Interviewer: What chemical problem does this site pose?

Designer: The target is a PIN domain-containing protein from Campylobacterales, and the surface in question is mixed. Leucines, a valine, a methionine and two aromatic residues form a greasy patch, but acidic side chains crowd around it and positive ones are few. A binder has to bury oily groups there while answering a lot of negative charge.

Interviewer: The binder is a nanobody, numbered straight along its chain rather than by an antibody scheme. Here are both sequences.

Target: MKTIYLLDTNIISYLADPNSPYRDKIKKKLLSLSEDDIVSVSIITLYELSYGLNTFDGASENKYIFEDGLMFIREYLDIYSLDIAEVDIFGILKSEYKESTGIAKTAIKKKDLDFLILATAINHNAVLVSNDTIFSKIAQTSPNLKYENWTK
Starting nanobody: QVQLQESGGGLEQPGGSLRLSCATSGVPFRDYNIGWYRQAPGKQRELVATFMWQGRTKYADFVEGRFTISRDNAKNTVYLQMNGLRPEDTAVYYCHAVEALTTPRDGPDYWGQGTQVTVSS

Structure prediction before any mutation:
Amino acid sequence: MKTIYLLDTNIISYLADPNSPYRDKIKKKLLSLSEDDIVSVSIITLYELSYGLNTFDGASENKYIFEDGLMFIREYLDIYSLDIAEVDIFGILKSEYKESTGIAKTAIKKKDLDFLILATAINHNAVLVSNDTIFSKIAQTSPNLKYENWTK
Amino acid sequence: QVQLQESGGGLEQPGGSLRLSCATSGVPFRDYNIGWYRQAPGKQRELVATFMWQGRTKYADFVEGRFTISRDNAKNTVYLQMNGLRPEDTAVYYCHAVEALTTPRDGPDYWGQGTQVTVSS
């Protein structure tokens, strides 16, 4: 049986950071997967990491996380581009989330990258791997979203 | 600890074939990227091919489809089938292992002793 996993940006950051308390747990999960399984990211994750690398002005230790995250993806993972089939998925899920939560228009706008990644996961029938609570909330009400949190 | 033992090198004619073997021990075979580097006199070691996590394979451009990396899980052995040999393939070939799902800042590489491949001109 083949399973597609789509890792969000935070999961990649944990894998790239040797000081992350989640790194070993996520790595152990990856090593346990079947050779038939596909592990992937959205192109959106590459955009996020590239921006972080190029605007880095924090502690010097954080710069390597962006560099190593991009190298890790290139070495080990498949990359999914955005697809026209995801446009309606995005619109419907974002609208349903706004209705069910009552979130303000300006606050939901800050979640657009999350909804893009989510739409890609659903389009590929992938398990979305994340520790962001937005996805666990959506998974409770959307039967089309497969979700796992590998940090627990 | 991790141990790598190469065999299968030798002298061959241009256009000929050799099969290199790397017997591994002390590693959970699926947890490592295991492959081959080569080093000609006066040159730096360069990647030839590696067998990676989930059966992914990676080949250097100079291989040009002539070499094939494979593994036998029952024997914990990685093979490099070398076809279409050329004089420029003359080098010491080293088996190399590194824990899979690592970054360049991560821990140690493991190397075999090397096996000589010589292709006469």
């Amino acid at each position: 049986m083949k399973t597609i996993y789509l890792l969000d940006t935070n999961i990649i950051s944990y894998l790239a950071d040797p000081n992350s308390p989640y790194r070993d747990k996520i790595k152990k999960k990856l090593l346990s997967l079947s050779e038939d399984d596909i592990v992937s990211v959205s192109i959106i994750t590459l955009y996020e990491l590239s921006y972080g690398l190029n605007t880095f002005d924090g502690a010097s230790e954080n710069k390597y996380i962006f560099e190593d995250g991009l190298m890790f993806i290139r070495e080990y993972l498949d990359i999914y581009s955005l697809d026209i089939a995801e446009v309606d998925i995005f619109g419907i899920l974002k609208s349903e989330y706004k209705e069910s939560t009552g979130i303000a228009k300006t606050a939901i706008k800050k979640k657009d990258l999350d909804f893009l990644i989510l739409a890609t996961a659903i389009n590929h029938n992938a398990v979305l791997v994340s520790n962001d609570t937005i996805f666990s909330k959506i998974a409770q009400t959307s039967p089309n979203l497969k979700y796992e949190n590998w940090t627990k | 600890q991790v141990q790598l033992q190469e065999s299968g090198g030798g002298l061959e004619q241009p256009g000929g074939s050799l099969r290199l073997s790397c017997a591994t021990s002390g590693v959970p075979f699926r947890d490592y990227n295991i492959g081959w580097y080569r080093q000609a006199p006066g040159k730096q070691r360069e990647l030839v091919a590696t067998f990676m996590w989930q059966g992914r394979t990676k080949y250097a451009d100079f291989v040009e489809g002539r070499f094939t990396i494979s593994r036998d899980n029952a024997k914990n052995t990685v093979y490099l089938q070398m076809n279409g040999l050329r004089p420029e393939d003359t080098a010491v070939y080293y088996c190399h292992a590194v824990e899979a799902l690592t970054t360049p800042r991560d821990g140690p590489d493991y190397w075999g002793q090397g096996t000589q491949v010589t292709v006469s001109s």

Designer: Everything we discuss is computed, not measured: both the structures and the effect of each change come from a structure prediction model's confidence in the interface. The starting nanobody is the first reference.

Interviewer: Begin with R56Q, in CDR2.

Designer: This mutant is predicted to weaken binding. In the reference, the R56 side chain hydrogen-bonds to the backbone of the target's Y76 and forms a salt bridge with its D78. Q56 holds no lasting contact, and the nearby W53 loses its hydrogen bond to the backbone of L30. Glutamine is neutral, so it probably cannot replace the pairing with D78. The reference stays.

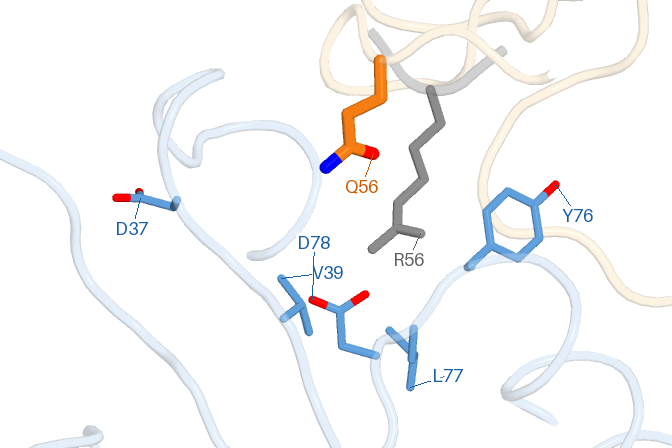
R56Q, with the old side chain in gray, the new one in orange and target residues including Y76 and D78 in blue. Dashes in these pictures mark polar contacts in a single prediction; only those that persist from model to model count as bonds in the text.

Interviewer: Next, N33S/R105M, one swap in CDR1 and one in CDR3.

Designer: It comes out behind in the prediction. N33 hydrogen-bonds to the target's Y76, and S33 does not. R105 makes salt bridges with the target's E67 and D68, whereas M105 only grazes D68. Methionine carries no charge, which likely costs something beside two acids, but the pair can't tell us how the loss divides. The reference is unchanged.

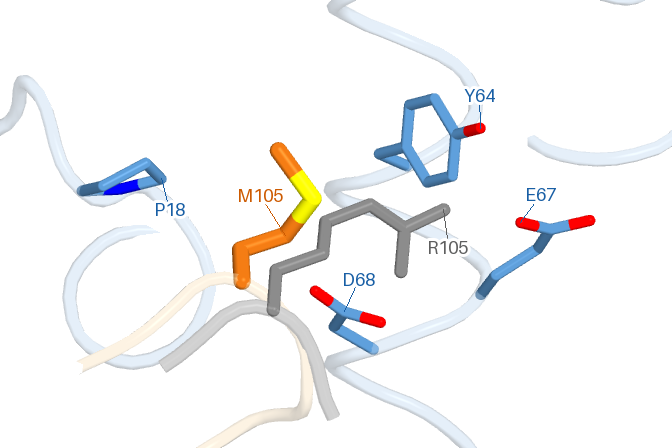
R105M beside the target's Y64, E67 and D68.

Interviewer: T102H/R105K, both in CDR3?

Designer: Predicted binding is weaker again. H102 gains a backbone hydrogen bond to the target's Y76, where T102 had only light contact. K105 keeps its positive charge but rests against P18 and Y64, without the salt bridges to E67 and D68. Framework residue R71 also loses its salt bridge with E35. Perhaps the lost charge pairs outweigh the new bond. We keep the reference.

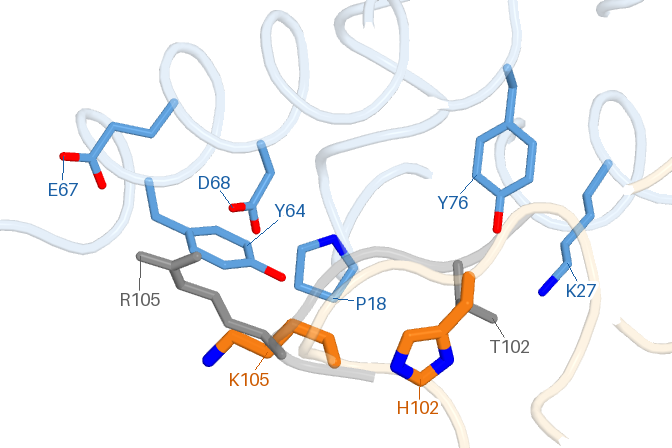
T102H and R105K near the target's K27, Y64, D68 and Y76.

Interviewer: And T103Y/R105S, also in CDR3?

Designer: This one is predicted to leave affinity about where it was. Y103 still packs against the target's D68 and adds M71, while S105 gives up the arginine's salt bridges and touches nothing steadily. The tyrosine's larger surface may compensate for the missing charge, though the two swaps were never separated. With no clear gain, the reference holds.

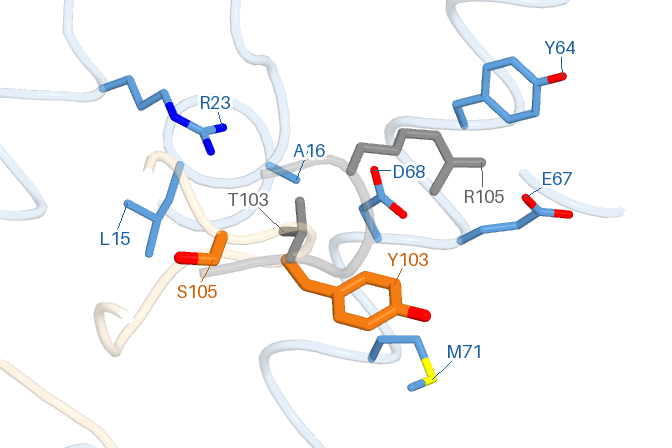
T103Y and R105S near the target's E67, D68 and M71.

Interviewer: Back to CDR2, with M52V/W53L.

Designer: Affinity is expected to fall sharply. M52 lies against the target's E75 and Y76; W53 packs on L30, V39 and Y76 and hydrogen-bonds to the backbone of L30. V52 and L53 keep only faint contact. Both replacements are smaller, so they probably leave the greasy patch poorly covered. Which one matters more is unresolved, and the reference remains.

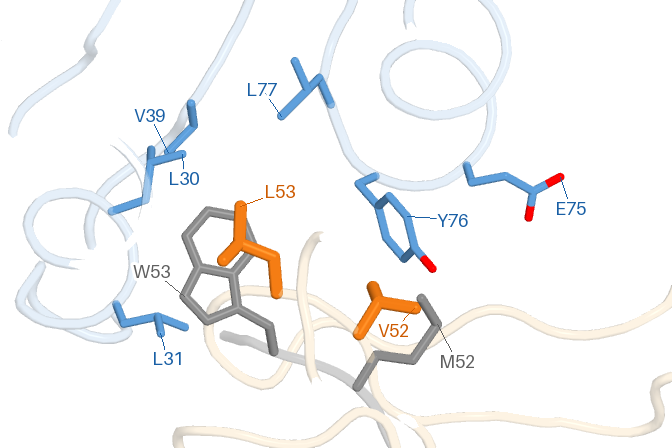
M52V and W53L over the target's L30, V39, E75 and Y76.

Interviewer: T103L/R105K, in CDR3 again?

Designer: This mutant comes out ahead in the prediction and becomes the new reference. L103 reaches the target's M71 and F72 as well as D68, and K105 keeps a salt bridge with D68. T102 gains a backbone hydrogen bond to Y76. There are costs: the binder's D106 loses its salt bridge with R23 and now sits near D68, a like charge. An oily leucine plausibly suits M71 and F72, but the credit belongs to the pair.

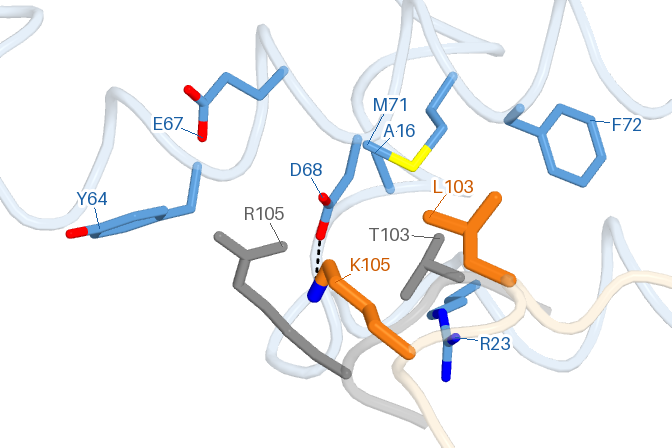
T103L and R105K near the target's D68, M71 and F72.

Interviewer: On that background, Q54K/T102G, spanning CDR2 and CDR3.

Designer: Predicted binding is weaker. K54 still packs on the target's E35 and bonds to the backbone of D37, but drops the bond to the backbone of S34. G102 keeps its backbone bond to Y76. Larger losses appear elsewhere: N33 lets go of Y76, and R56 loses its salt bridge with D78. The contacts don't show which swap causes that. The reference stands.

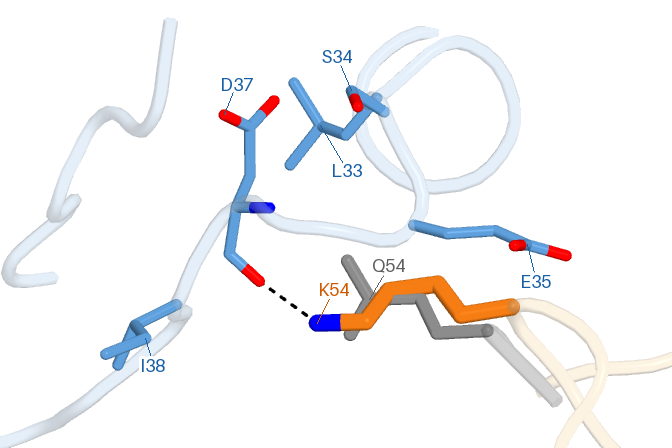
Q54K near the target's S34, E35 and D37.

Interviewer: L101Y/L103E, two positions in CDR3?

Designer: A large predicted loss. In the reference, L101 is buried among the target's K27, L30, L31, F72 and Y76, and L103 sits on D68, M71 and F72. With both replaced, the model no longer places either residue with confidence, so there are no new contacts to read. A negative glutamate near D68 and oily neighbors looks like a poor match, though the tyrosine may share the blame. The reference is kept.

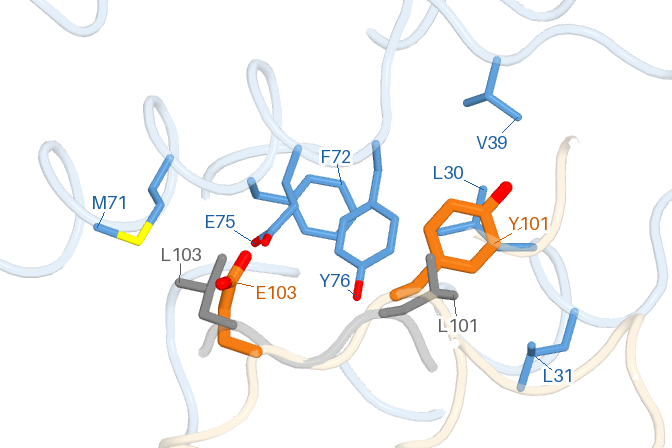
L101Y and L103E near the target's L30, L31, M71, F72 and Y76.

Interviewer: L101P/P104L, then.

Designer: This too is predicted to weaken binding greatly. The loop again has no trustworthy placement. L101 gives up its greasy contacts and its backbone hydrogen bond to Y76, while P104 had little to lose, touching the target's E75 only lightly. Proline is smaller and stiffer than leucine, so it probably cannot fill the same space. P104L isn't isolated, and the reference doesn't move.

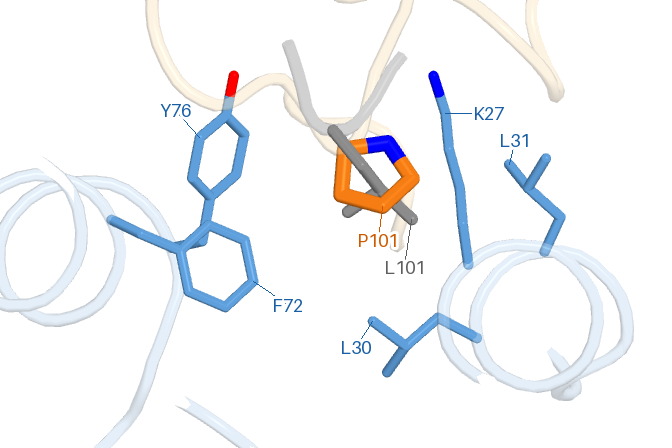
L101P near the target's K27, L30, L31, F72 and Y76.

Interviewer: R30D/T102D, in CDR1 and CDR3?

Designer: It falls far behind in the prediction. D102 does gain a salt bridge with the target's K27 and keeps its backbone bond to Y76. At the other position, R30 had hydrogen-bonded to the backbone of L31 and S32, and D30 instead sits close to E35. Two negative charges there should repel, which may outweigh the gain at K27. No change to the reference.

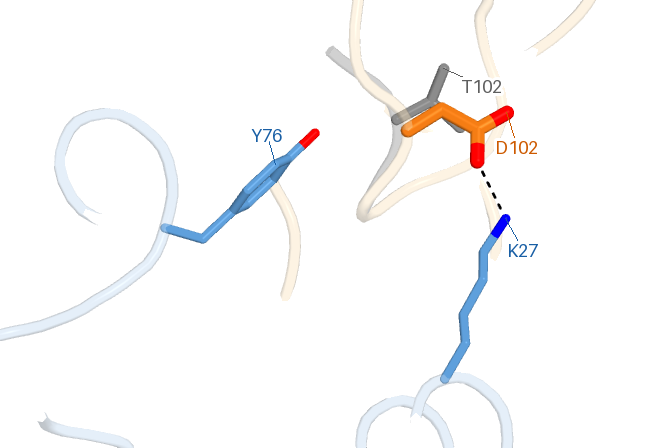
T102D beside the target's K27 and Y76.

Interviewer: R56Y/L103I, in CDR2 and CDR3.

Designer: Affinity is expected to drop a long way. I103 packs on the same target residues as L103 did: D68, M71 and F72. Y56 bonds to the backbone of E75 but loses the arginine's salt bridge with D78. That points toward the missing positive charge, in line with R56Q, without proving that the isoleucine is harmless. The reference carries on.

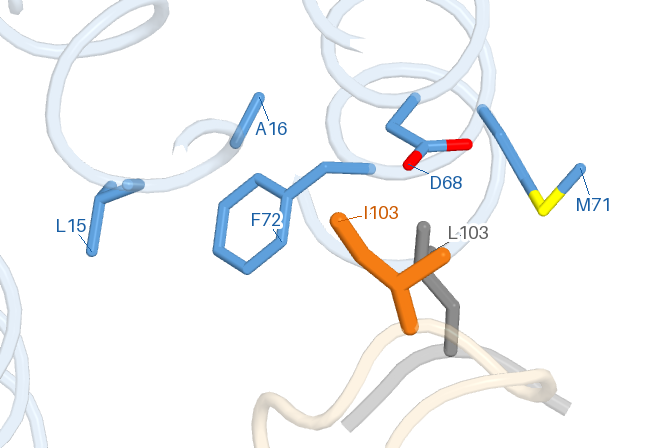
L103I against the target's D68, M71 and F72.

Interviewer: Q54F alone, in CDR2?

Designer: Far weaker, according to the prediction. Q54 uses its side chain to hydrogen-bond to the backbone of the target's S34 and D37. F54 packs on L33, S34 and E35 but makes neither bond, and R71 loses its salt bridge with E35. Phenylalanine has no polar group to offer this loop, a likely reason for the drop. As a single swap, it carries the whole effect. The reference survives.

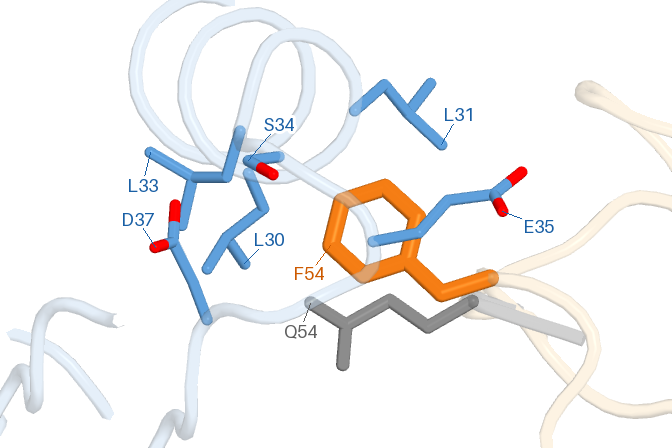
Q54F near the target's L33, S34, E35 and D37.

Interviewer: F29L/I34V, both in CDR1?

Designer: This mutant is predicted to strengthen binding, and it becomes the reference. Neither position touches the target before or after, so any benefit must be indirect. R30 now forms a salt bridge with the target's E35, P104 packs on M71, and D106 no longer crowds D68; against that, W53 loses its bond to the backbone of L30. Subtle resettling of the loops is possible, but the contacts don't establish it.

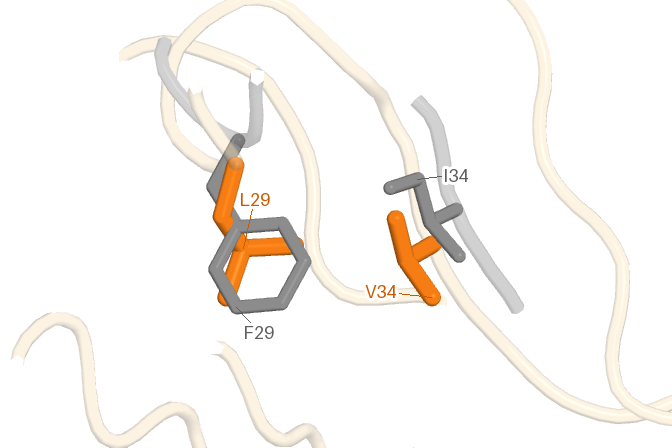
F29L and I34V, with no target residue close enough to be drawn.

Interviewer: M52Y, a single swap in CDR2.

Designer: It comes out far behind, even though the new residue makes more contact itself. Y52 packs on the target's E75 and Y76 and hydrogen-bonds to E75. Around it, though, R30 loses its bond to the backbone of L33, Q54 loses S34, and W53 comes off V39. The bulkier ring may disturb its neighbors. The reference is retained.

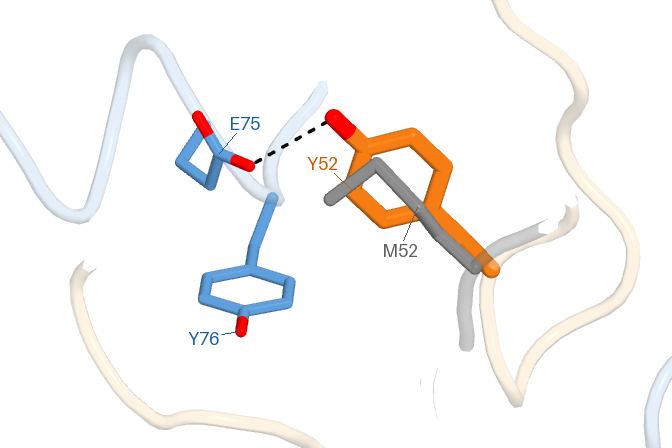
M52Y beside the target's E75 and Y76.

Interviewer: R30S, on its own in CDR1?

Designer: Predicted binding is weaker. R30 bonds to the backbone of the target's L33 and pairs with E35; S30 only brushes E35. W53 recovers its bond to the backbone of L30, but P104 loses M71. Serine is short and uncharged, so it probably can't answer the acid. We stay with the reference.

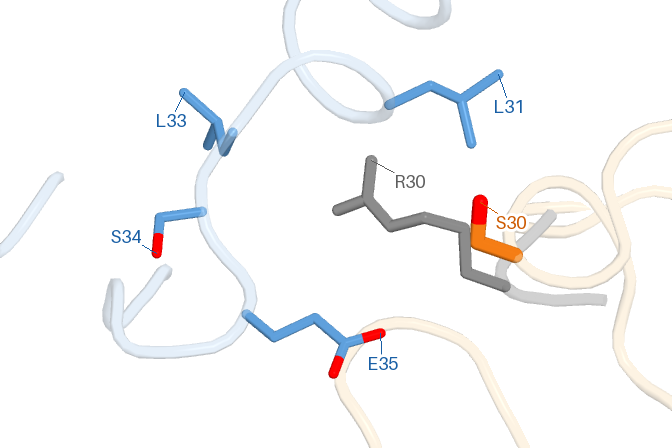
R30S near the target's L33, S34 and E35.

Interviewer: T102I/K105D, in CDR3.

Designer: The prediction puts this mutant behind. I102 keeps the backbone bond to the target's Y76, so that contact survives the change of side chain. K105 had a salt bridge with D68, and D105 has no steady contact. Placing a negative charge near D68 is the likelier problem, though the swaps came together. The reference remains in place.

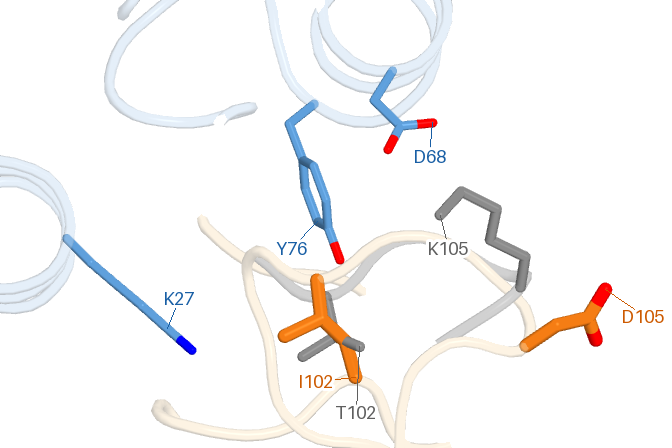
T102I and K105D near the target's K27, D68 and Y76.

Interviewer: G55K, in CDR2?

Designer: It is predicted to enhance affinity, and it is the new reference. G55 touches nothing on the target, while K55 packs on E35 and forms a salt bridge with D36. R30 exchanges its salt bridge with E35 for packing, and W53 regains its bond to the backbone of L30. A positive side chain suits this acidic stretch, and here the swap stands alone.

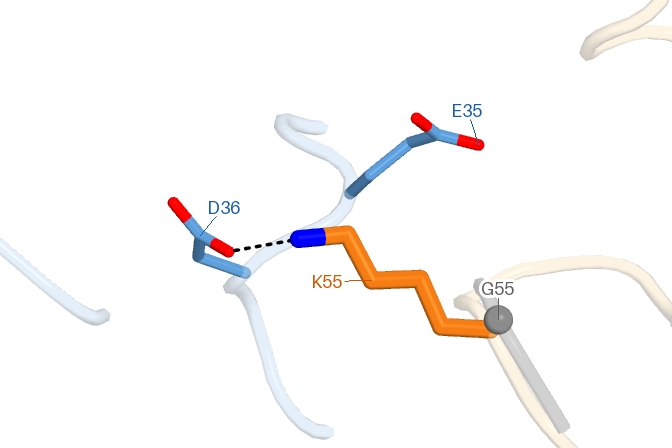
G55K reaching the target's E35 and D36.

Interviewer: W53V/R56N, both in CDR2?

Designer: A steep predicted loss. V53 barely meets the target's L31 and Y76, where W53 packed on L30, V39 and Y76. N56 holds nothing, where R56 had bonded to the backbone of E75, Y76 and L77 and paired with D78. Two smaller side chains, one of them stripped of its charge, probably leave both jobs undone. Their shares can't be separated, and the reference stands.

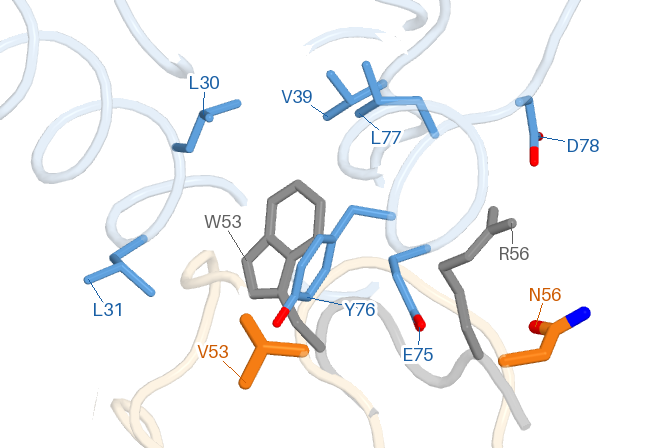
W53V and R56N near the target's L30, V39, Y76 and D78.

Interviewer: So which design finishes best?

Designer: The G55K mutant, which also carries T103L/R105K and F29L/I34V. It is predicted to bind far more strongly than the starting nanobody, though whether it binds at all is unknown.

Final nanobody: QVQLQESGGGLEQPGGSLRLSCATSGVPLRDYNVGWYRQAPGKQRELVATFMWQKRTKYADFVEGRFTISRDNAKNTVYLQMNGLRPEDTAVYYCHAVEALTLPKDGPDYWGQGTQVTVSS

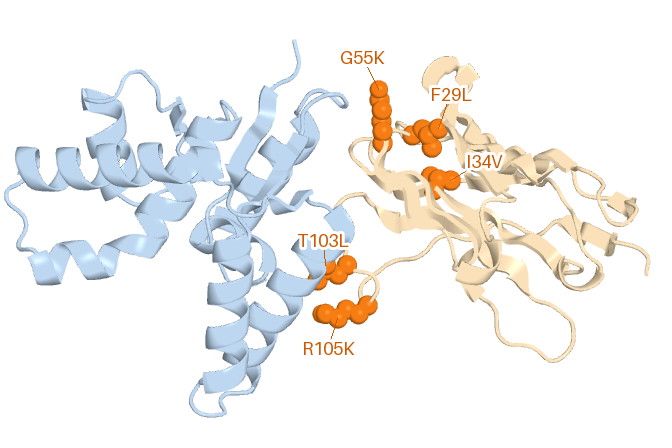
The whole complex, with the target in pale blue, the nanobody in pale orange and the side chains that differ from the start as orange spheres.

Interviewer: What does this target want from a binder?

Designer: The predictions favor a greasy core with positive and polar groups around it. At 101, leucine fills the pocket between K27, L30, L31, F72 and Y76; both mutants that replace it collapse, each with a second swap present. At 103, an oily side chain facing M71 and F72 looks suitable. W53 appears to want its full size, though its smaller replacements were only tried in pairs. M52 tolerates neither tyrosine alone nor valine alongside W53L.

Around that core, R56 should stay arginine: glutamine alone is worse, and tyrosine and asparagine fail in pairs. R30 and K55 suit the acidic stretch at E35 and D36, and Q54 is favored for its bonds to the backbone of S34 and D37. At 105, a lysine that reaches D68 fits the best design, but serine beside T103Y breaks even, so the charge may not be essential. T102 works through its backbone, and its side chain remains an open question.

What to avoid is added negative charge facing E35 or D68, although every acidic swap here came with a partner. Be wary, too, of judging a residue by its own contacts: M52Y gains some and still falls far behind, while F29L/I34V touches nothing and comes out ahead.